# Shaping a minibinder for a GNAT family N-acetyltransferase

The target is a GNAT family N-acetyltransferase from Actinomycetes.

Target sequence: MAIPPSGEQETDPLSWFITDDPEVLRSEAGSFRPHLRLHRLDRLVRPDVAPPGAPRAATGDDRALLHDWCTRFVTEAGLLGADLDVFVDERLSQGGWRLWTVGDEPVAMAAMTSVVAGTARITPVYTLPGHRGRGHGSAVTAAVSQAALDAGAEHVLLFTDLADATSNSVYQRIGYRPVSDYRIVVP

Starting minibinder: MLIEFDSPDRVTLQFPDGNSWVEVPLDDDGELVPLKVRVRDDLEVSVSQDDDGDIVIVIRRRR

Predicted structure:
């Protein structure tokens, strides 16, 4: 039973801001008022017991799946339709996507940005609804966090939505620590 | 919005338009200080800290 963690508790809500018009953001979200926590990876913690499955790097063969899952997240969150082609392809070109697979079926995804000035950000993180609460999201996040470290990142960062208290504890268990909290207001 | 860091002591939040960004400097002990924010020319931003210590970013269209 997937209980409390959903894939969305591990998703960076700022990853889906494709419009820079505050009127559109306020109008579309209605009550969309991001209350975010920045986390920085202190020391990646390997879980004592890994969930079933394994991580793999996504390739161009996975593009349609990645785009579909990103679309599902944007739709579930009530955000405006995003130009997800650029978002997906930028991360694909850098080898920045990881999928968690169970029996060769992908059940969760996470990505990293390129490493710029020693820093990479983990965004997005998504777990299929029927697979939430089983550790897949945290496992794929740990896998992509390791990939960021292997790529030379000195700082690995992610944002969580404070409205979802479950996501904060998930990332802290794999070695992220809170840095600061933000509220974004579009009057 | 994209998040980038220019250095280990700051965080950069960048909008997809490539011309708007928010920079969050970290001090020596990892505590964040008032943000540097850059937004598109037709937007303005104000940054404050509330009683709970949250950093509040208000973005609005310029007149």
């Amino acid at each position: 039973m997937a209980i409390p963690p959903s894939g969305e508790q591990e998703t960076d809500p700022l990853s889906w801001f494709i419009t820079d018009d505050p009127e559109v953001l306020r109008s579309e979200a209605g009550s969309f008022r991001p209350h975010l926590r920045l986390h920085r990876l202190d020391r990646l913690v390997r879980p004592d017991v890994a969930p079933p499955g394994a991580p793999r790097a996504a390739t161009g063969d996975d593009r349609a799946l990645l785009h579909d899952w990103c679309t599902r997240f944007v739709t579930e969150a009530g955000l405006l339709g995003a130009d997800l082609d650029v978002f997906v392809d930028e991360r694909l070109s850098q080898g920045g996507w990881r999928l968690w697979t169970v029996g060769d079926e992908p059940v969760a995804m996470a990505a990293m940005t390129s490493v710029v000035a020693g820093t990479a950000r983990i965004t997005p993180v998504y777990t299929l609804p029927g697979h939430r609460g089983r550790g897949h999201g945290s496992a794929v996040t740990a896998a992509v966090s390791q990939a960021a470290l292997d790529a030379g990142a000195e700082h690995v960062l992610l944002f969580t939505d404070l409205a979802d208290a479950t996501s904060n504890s998930v990332y802290q268990r794999i070695g992220y620590r809170p840095v600061s909290d933000y509220r974004i207001v579009v009057p | 919005m994209l998040i980038e860091f220019d250095s280990p002591d700051r965080v950069t939040l960048q909008f997809p338009d490539g011309n708007s960004w928010v920079e969050v400097p970290l001090d020596d002990d990892g505590e964040l200080v008032p943000l540097k924010v850059r937004v598109r020319d037709d937007l303005e931003v104000s940054v404050s800290q509330d009683d709970d210590g949250d950093i509040v970013i208000v973005i609005r269209r310029r007149r």

All structures and binding effects here are model predictions, so experiments might tell a different story.

## The first strand and the contact with target Pro22

Binder Ser7, in the first strand, only grazes target Ala117. Does p.Ser7Ala loosen the binder's hold? No, the predicted hold is about the same, and the starting sequence remains the working design. The variant has no reliable pose, but the hydroxyl seems to contribute little.

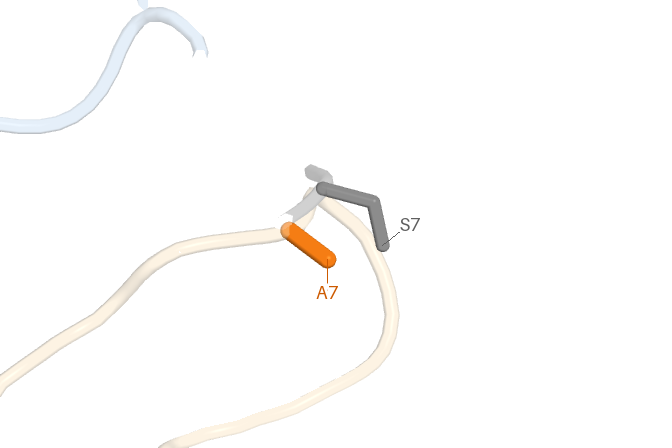
The p.Ser7Ala site, with no target residue near enough to draw; close-ups show old side chains in gray, new ones in orange and target residues in blue. The close-ups each come from a single predicted structure, whose polar contacts are dashed; the discussion ignores those that don't recur across predictions.

Binder Leu13 has no steady target contact, while Leu43 rests against target Pro22. Is the effect of p.Leu13Met with p.Leu43Val on affinity positive, negative, or null? Negative, the model predicts. Valine may fall short of the proline, or methionine may disturb the binder's fold, but the pose is uncertain and neither swap can be singled out.

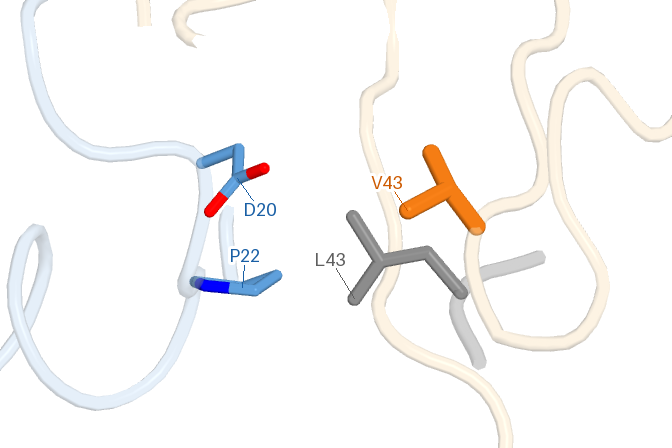
The p.Leu43Val swap, overlaid on the earlier pose beside target Asp20 and Pro22.

Binder Phe5 lies against target Thr119 and Leu157, and Pro8 brushes target Arg40 and His155. Can p.Phe5Val with p.Pro8His be regarded as beneficial? No, the pair is predicted to be inconsequential. Val5 meets target Leu157 and Phe159, His8 finds no steady partner, and binder Phe15 leaves target Asp20. Gains and losses may cancel.

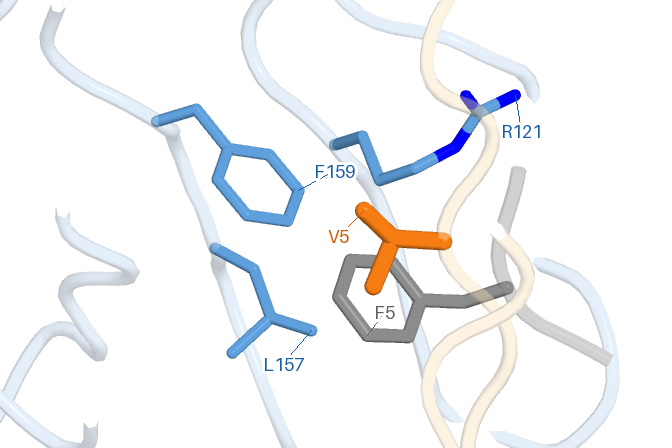
The p.Phe5Val swap in the new pose, with target Arg121, Leu157 and Phe159.

## Along the paired strands

Binder Asp50 sits at the fringe of target Arg183. Ile59, in the binder's sixth strand, touches target Pro22 and hydrogen-bonds to target Val185, backbone to backbone. Does p.Asp50Gln with p.Ile59Met reduce the hold? Yes, the predicted hold is reduced. No dependable pose emerges, but losing either the negative charge or the strand-friendly branched side chain could be responsible.

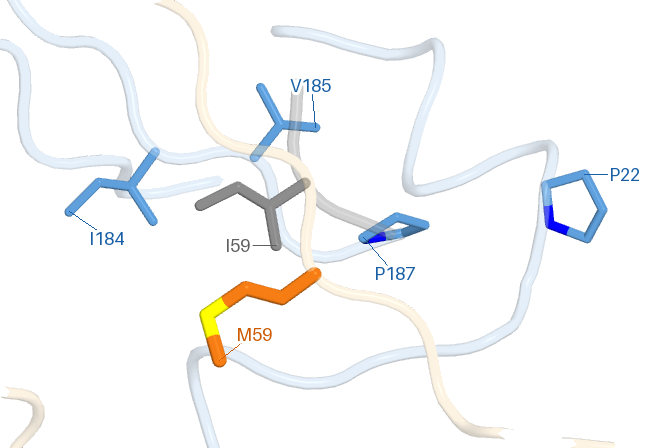
The p.Ile59Met swap among target Pro22, Ile184, Val185 and Pro187.

Binder Ile55 pairs its backbone with target Asp181 and Arg183 and leans on target Tyr182. Is the effect of p.Ile55Tyr positive, negative, or null? Negative for computed affinity. The new contacts are unresolved, though a bulky ring could crowd the place where the two backbones meet.

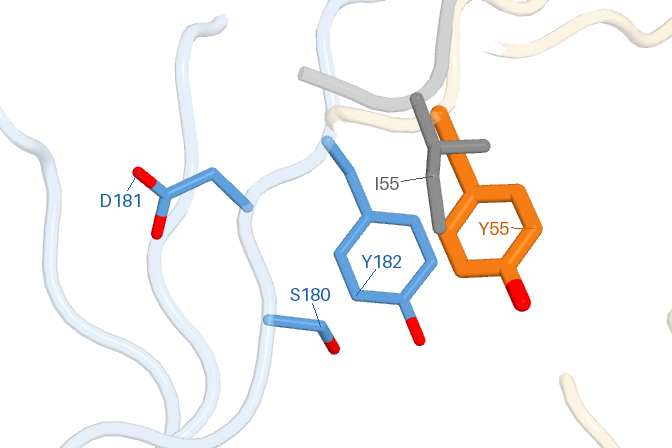
The p.Ile55Tyr swap beside target Ser180, Asp181 and Tyr182.

This round returns to binder Ile59, next to target Pro22 and Val185. Can p.Ile59Lys be considered helpful? No, it is predicted to be detrimental. The model cannot place this variant firmly, but a flexible, charged lysine probably suits a nonpolar contact less well than isoleucine does.

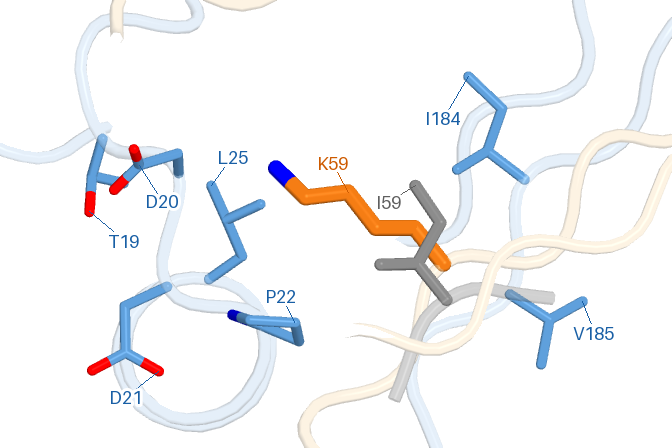
The p.Ile59Lys swap on the earlier pose, near target residues including Pro22, Leu25, Ile184 and Val185.

Binder Asp50 barely reaches target Arg183. Does lengthening it with p.Asp50Glu weaken the hold? No, the modelled hold is essentially unaffected. Glu50 forms a salt bridge with that arginine, and a shifted pose brings binder Phe5 against target Arg121 and binder Val11 against target Phe159. Extra contacts need not add up to an advantage, and the working design stays as it is.

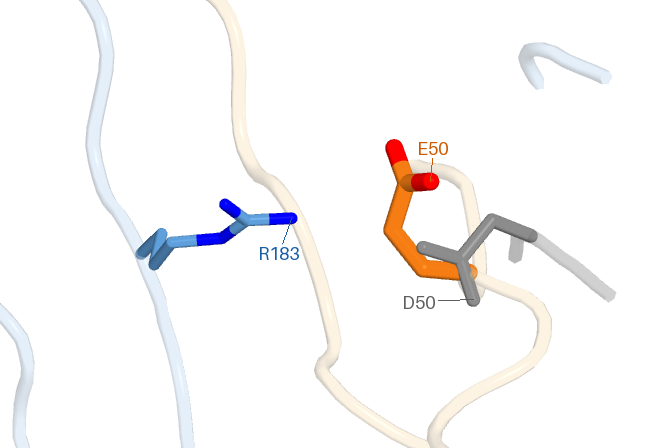
The p.Asp50Glu swap in the new pose, with target Arg183.

## The binder's N-terminus and the Pro16 loop

Binder Ile3 nestles against target Leu14, Arg121 and Phe159, with a backbone hydrogen bond to the arginine. Is the effect of p.Ile3Glu positive, negative, or null? Roughly null, by prediction. There is no trustworthy pose to explain this, but tolerating a charge suggests that the isoleucine's packing is dispensable.

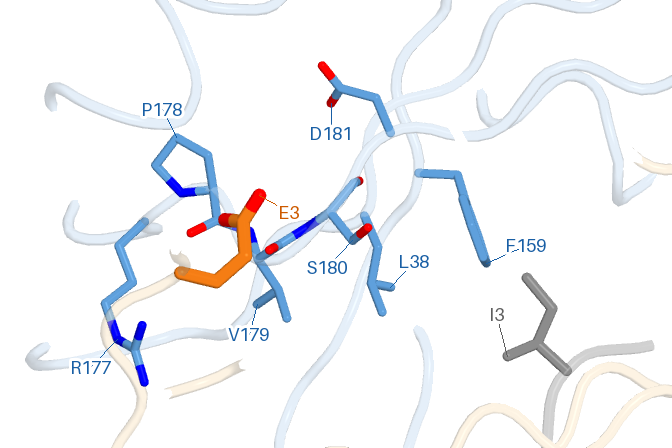
The p.Ile3Glu swap on the earlier pose, with target Leu38, Phe159 and Arg177 through Asp181.

Binder Pro16 touches target Ile18, and binder Leu43 touches target Pro22. Can p.Pro16Asp with p.Leu43Ile be counted as beneficial? No, the computed difference is negligible, and neither is kept. The pose is unsettled, though isoleucine may preserve the nonpolar bulk that leucine supplies.

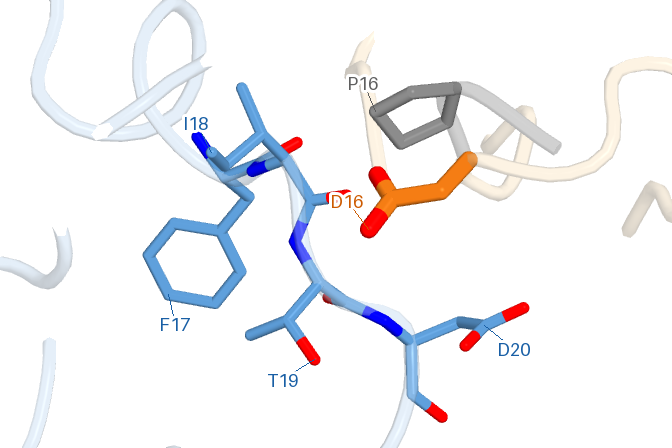
The p.Pro16Asp swap on the earlier pose, beside target Phe17, Ile18, Thr19 and Asp20.

## In and around the sixth strand

Binder Val37, over in the fourth strand, makes no lasting contact with the target. Does p.Val37Gln reduce the hold? No, the predicted hold becomes firmer, and the swap joins the working design.

Gln37 has no steady target contact either, but the pose shifts. Binder Phe5 trades target Thr119 for Phe159, binder Asp6 gains a backbone hydrogen bond to target Thr119, and binder Val11 meets target Tyr182. Binder Phe15 and Leu43 leave target Asp20 and Pro22, respectively. The benefit is presumably indirect, arising from how the binder sits.

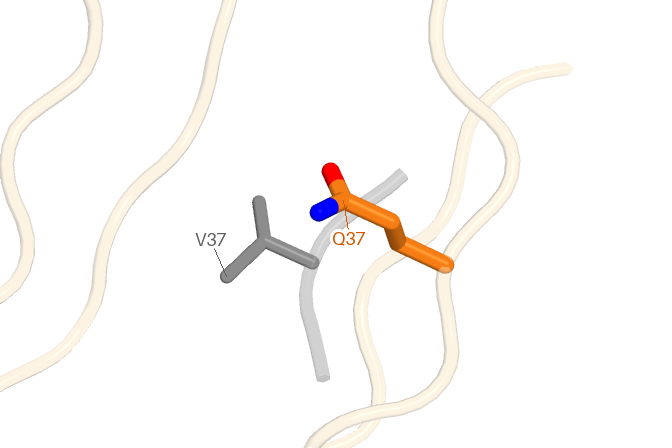
The p.Val37Gln swap in the new pose, with no target residue close enough to show.

Binder Arg60 lies against target Pro187. Is the effect of p.Arg60Tyr positive, negative, or null? Negative, according to the model. Aromatic rings often sit well on proline, and without a reliable pose the loss remains unexplained.

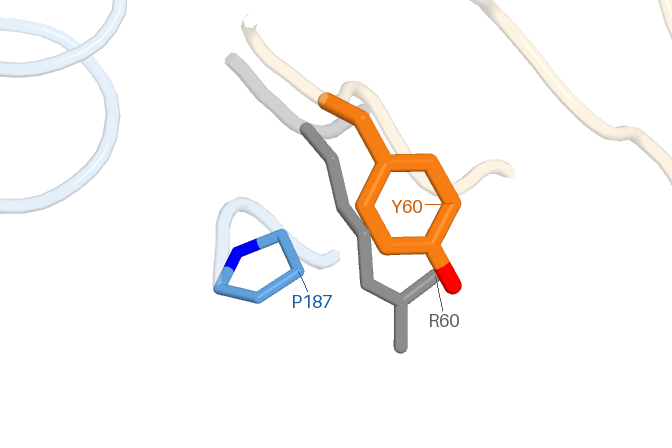
The p.Arg60Tyr swap next to target Pro187.

Binder Gly18 occupies a loop and has no steady target partner. Can p.Gly18Tyr be regarded as beneficial? No, it is expected to be inconsequential, so glycine stays. The ring finds no lasting contact, which may be why it adds nothing, and the pose shifts so that binder Arg61 leaves target Pro22.

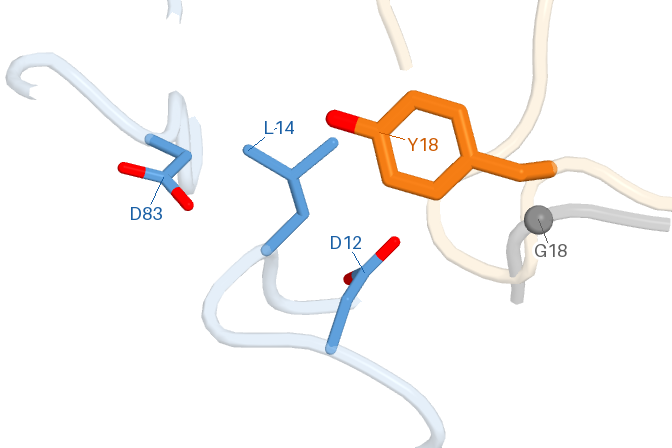
The p.Gly18Tyr swap in the new pose, with target Asp12, Leu14 and Asp83.

Binder Asp17 has no stable contact in the working design, whereas Ile57 pairs its backbone with target Arg183 and Val185. Does p.Asp17Asn with p.Ile57Asp loosen the hold? Yes, the predicted hold is greatly reduced, and no clear pose emerges. Aspartate is a poor strand former, making position 57 the likelier culprit, although this round does not separate the swaps.

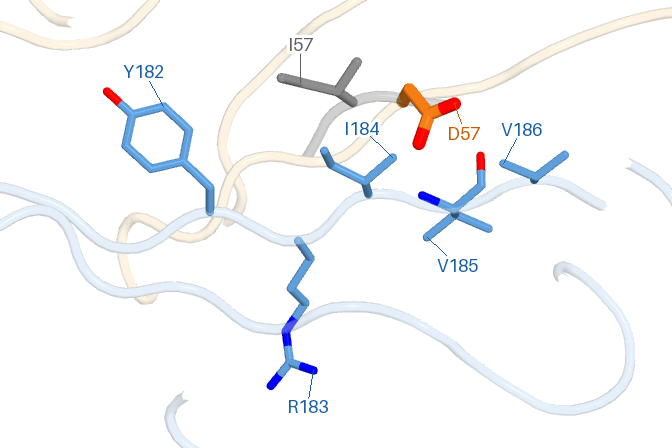
The p.Ile57Asp swap on the earlier pose, alongside target Tyr182 through Val186.

## Across the face of the target's sheet

Binder Ile3 now contacts target Trp16, Phe159 and Ile184, while Ser7 has no steady partner. Is the effect of p.Ile3Leu with p.Ser7Ala positive, negative, or null? Positive for predicted affinity, and both enter the working design.

Leu3 has no persistent target contact, and Ala7 only skims target Thr119. Binder Phe5 loses its contact with target Leu38, and binder Arg40 its salt bridge with target Asp20, so the contacts do not explain the gain. Although p.Ser7Ala alone is neutral in the starting design, the background has changed, and the credit stays with the pair.

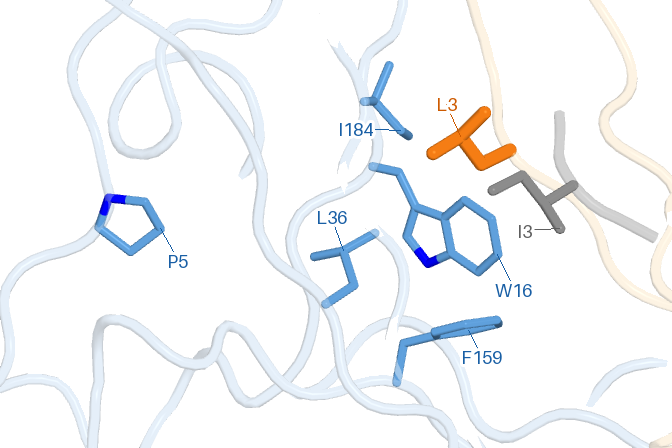
The p.Ile3Leu swap among target Pro5, Trp16, Leu36, Phe159 and Ile184.

Binder Ile59 still shares a backbone hydrogen bond with target Val185. Can p.Ile59Val be called beneficial? No, it is modelled as detrimental. The bond survives, and in a shifted pose binder Leu3 gains target Phe159 while binder Phe5 gains target Leu38 and Leu157. These contacts leave the loss unexplained, but isoleucine's particular size and shape may help support the strand.

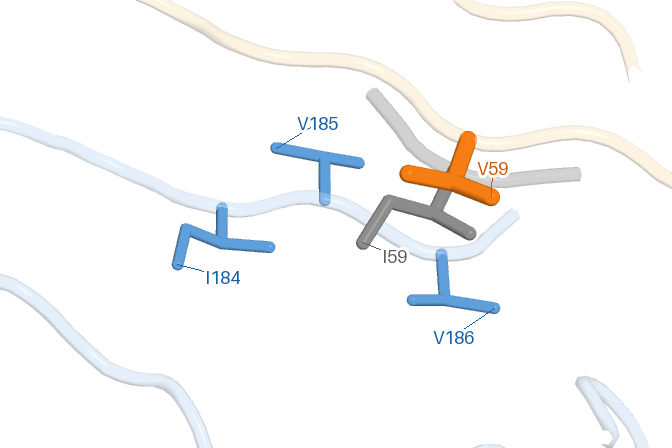
The p.Ile59Val swap beside target Ile184, Val185 and Val186.

Binder Asp50 remains in glancing contact with target Arg183. Does p.Asp50Tyr reduce the hold? Yes, the computed hold drops sharply. The pose is uncertain, but given that glutamate is tolerated, a negative charge near this arginine seems to suit the site better than a large neutral ring.

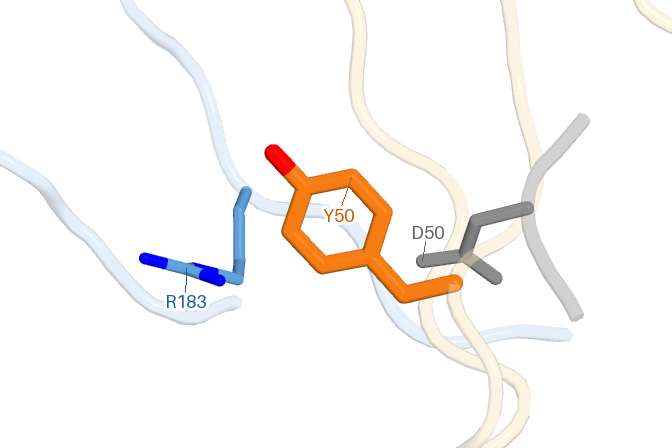
The p.Asp50Tyr swap next to target Arg183.

Binder Phe5 has no steady target contact in the current working design. Is the effect of p.Phe5Ala positive, negative, or null? Strongly positive, the model predicts, and the swap is kept.

Ala5 tucks against target Leu38 and Phe159. Binder Leu3 reaches target Phe159 and Tyr182, and binder Arg40 regains its salt bridge with target Asp20, although binder Pro16 leaves target Thr19. Removing the ring may let the first strand settle closer. The earlier valine at this position may not be small enough, though it comes with another swap and a different background.

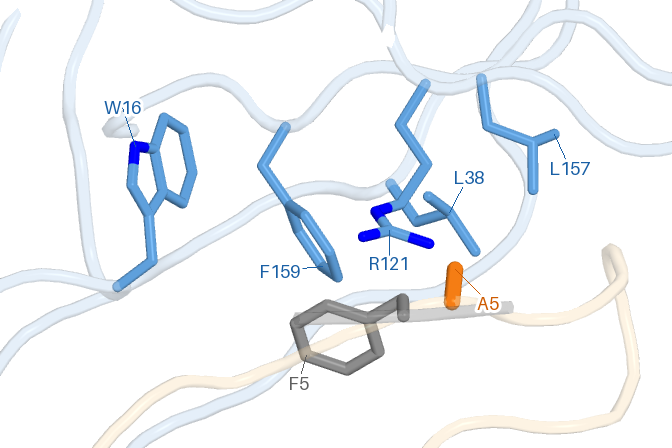
The p.Phe5Ala swap among target Trp16, Leu38, Arg121, Leu157 and Phe159.

## The interface as a whole

The best design carries p.Ile3Leu, p.Phe5Ala, p.Ser7Ala and p.Val37Gln. It is predicted to bind far better than the start, and its interface is modelled with confidence.

Final sequence: MLLEADAPDRVTLQFPDGNSWVEVPLDDDGELVPLKQRVRDDLEVSVSQDDDGDIVIVIRRRR

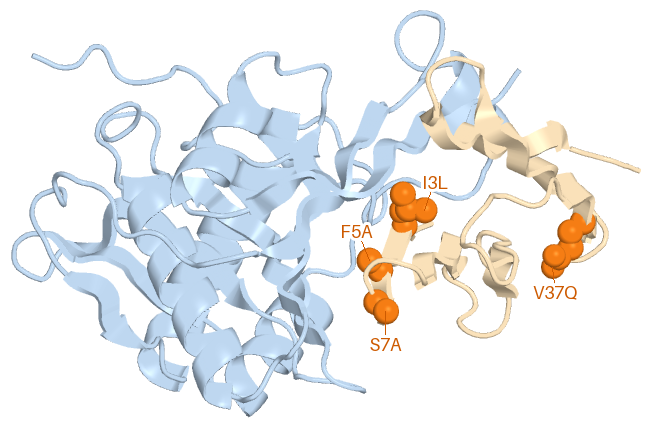
The final complex, with the target in pale blue, the binder in pale orange and the changed side chains as orange spheres.

The predictions favor a binder that pairs a strand with the target's own. Binder Ile55, Ile57 and Ile59 make backbone hydrogen bonds along target Asp181, Arg183 and Val185, while binder Val58 and Arg60 cover target Pro187. Branched, nonpolar isoleucine looks well suited to positions 55, 57 and 59, since every round that replaces one fares worse.

On the binder's first strand, the models favor a small side chain at position 5 against target Leu38 and Phe159. The more tolerant position 3 offers leucine to target Phe159 and Tyr182, and glutamine at 37 appears to help from outside the interface. Complementary charges complete the fit: binder Glu4 with target Arg121, binder Arg40 with target Asp20, binder Arg61 with target Asp21, and binder Asp50 and Asp54 with target Arg183.

The predictions argue against tyrosine at binder positions 50, 55 and 60, against lysine or valine at 59 and, from a paired swap, probably against aspartate at 57. They favor keeping position 50 acidic, position 5 small and the pairing strand intact.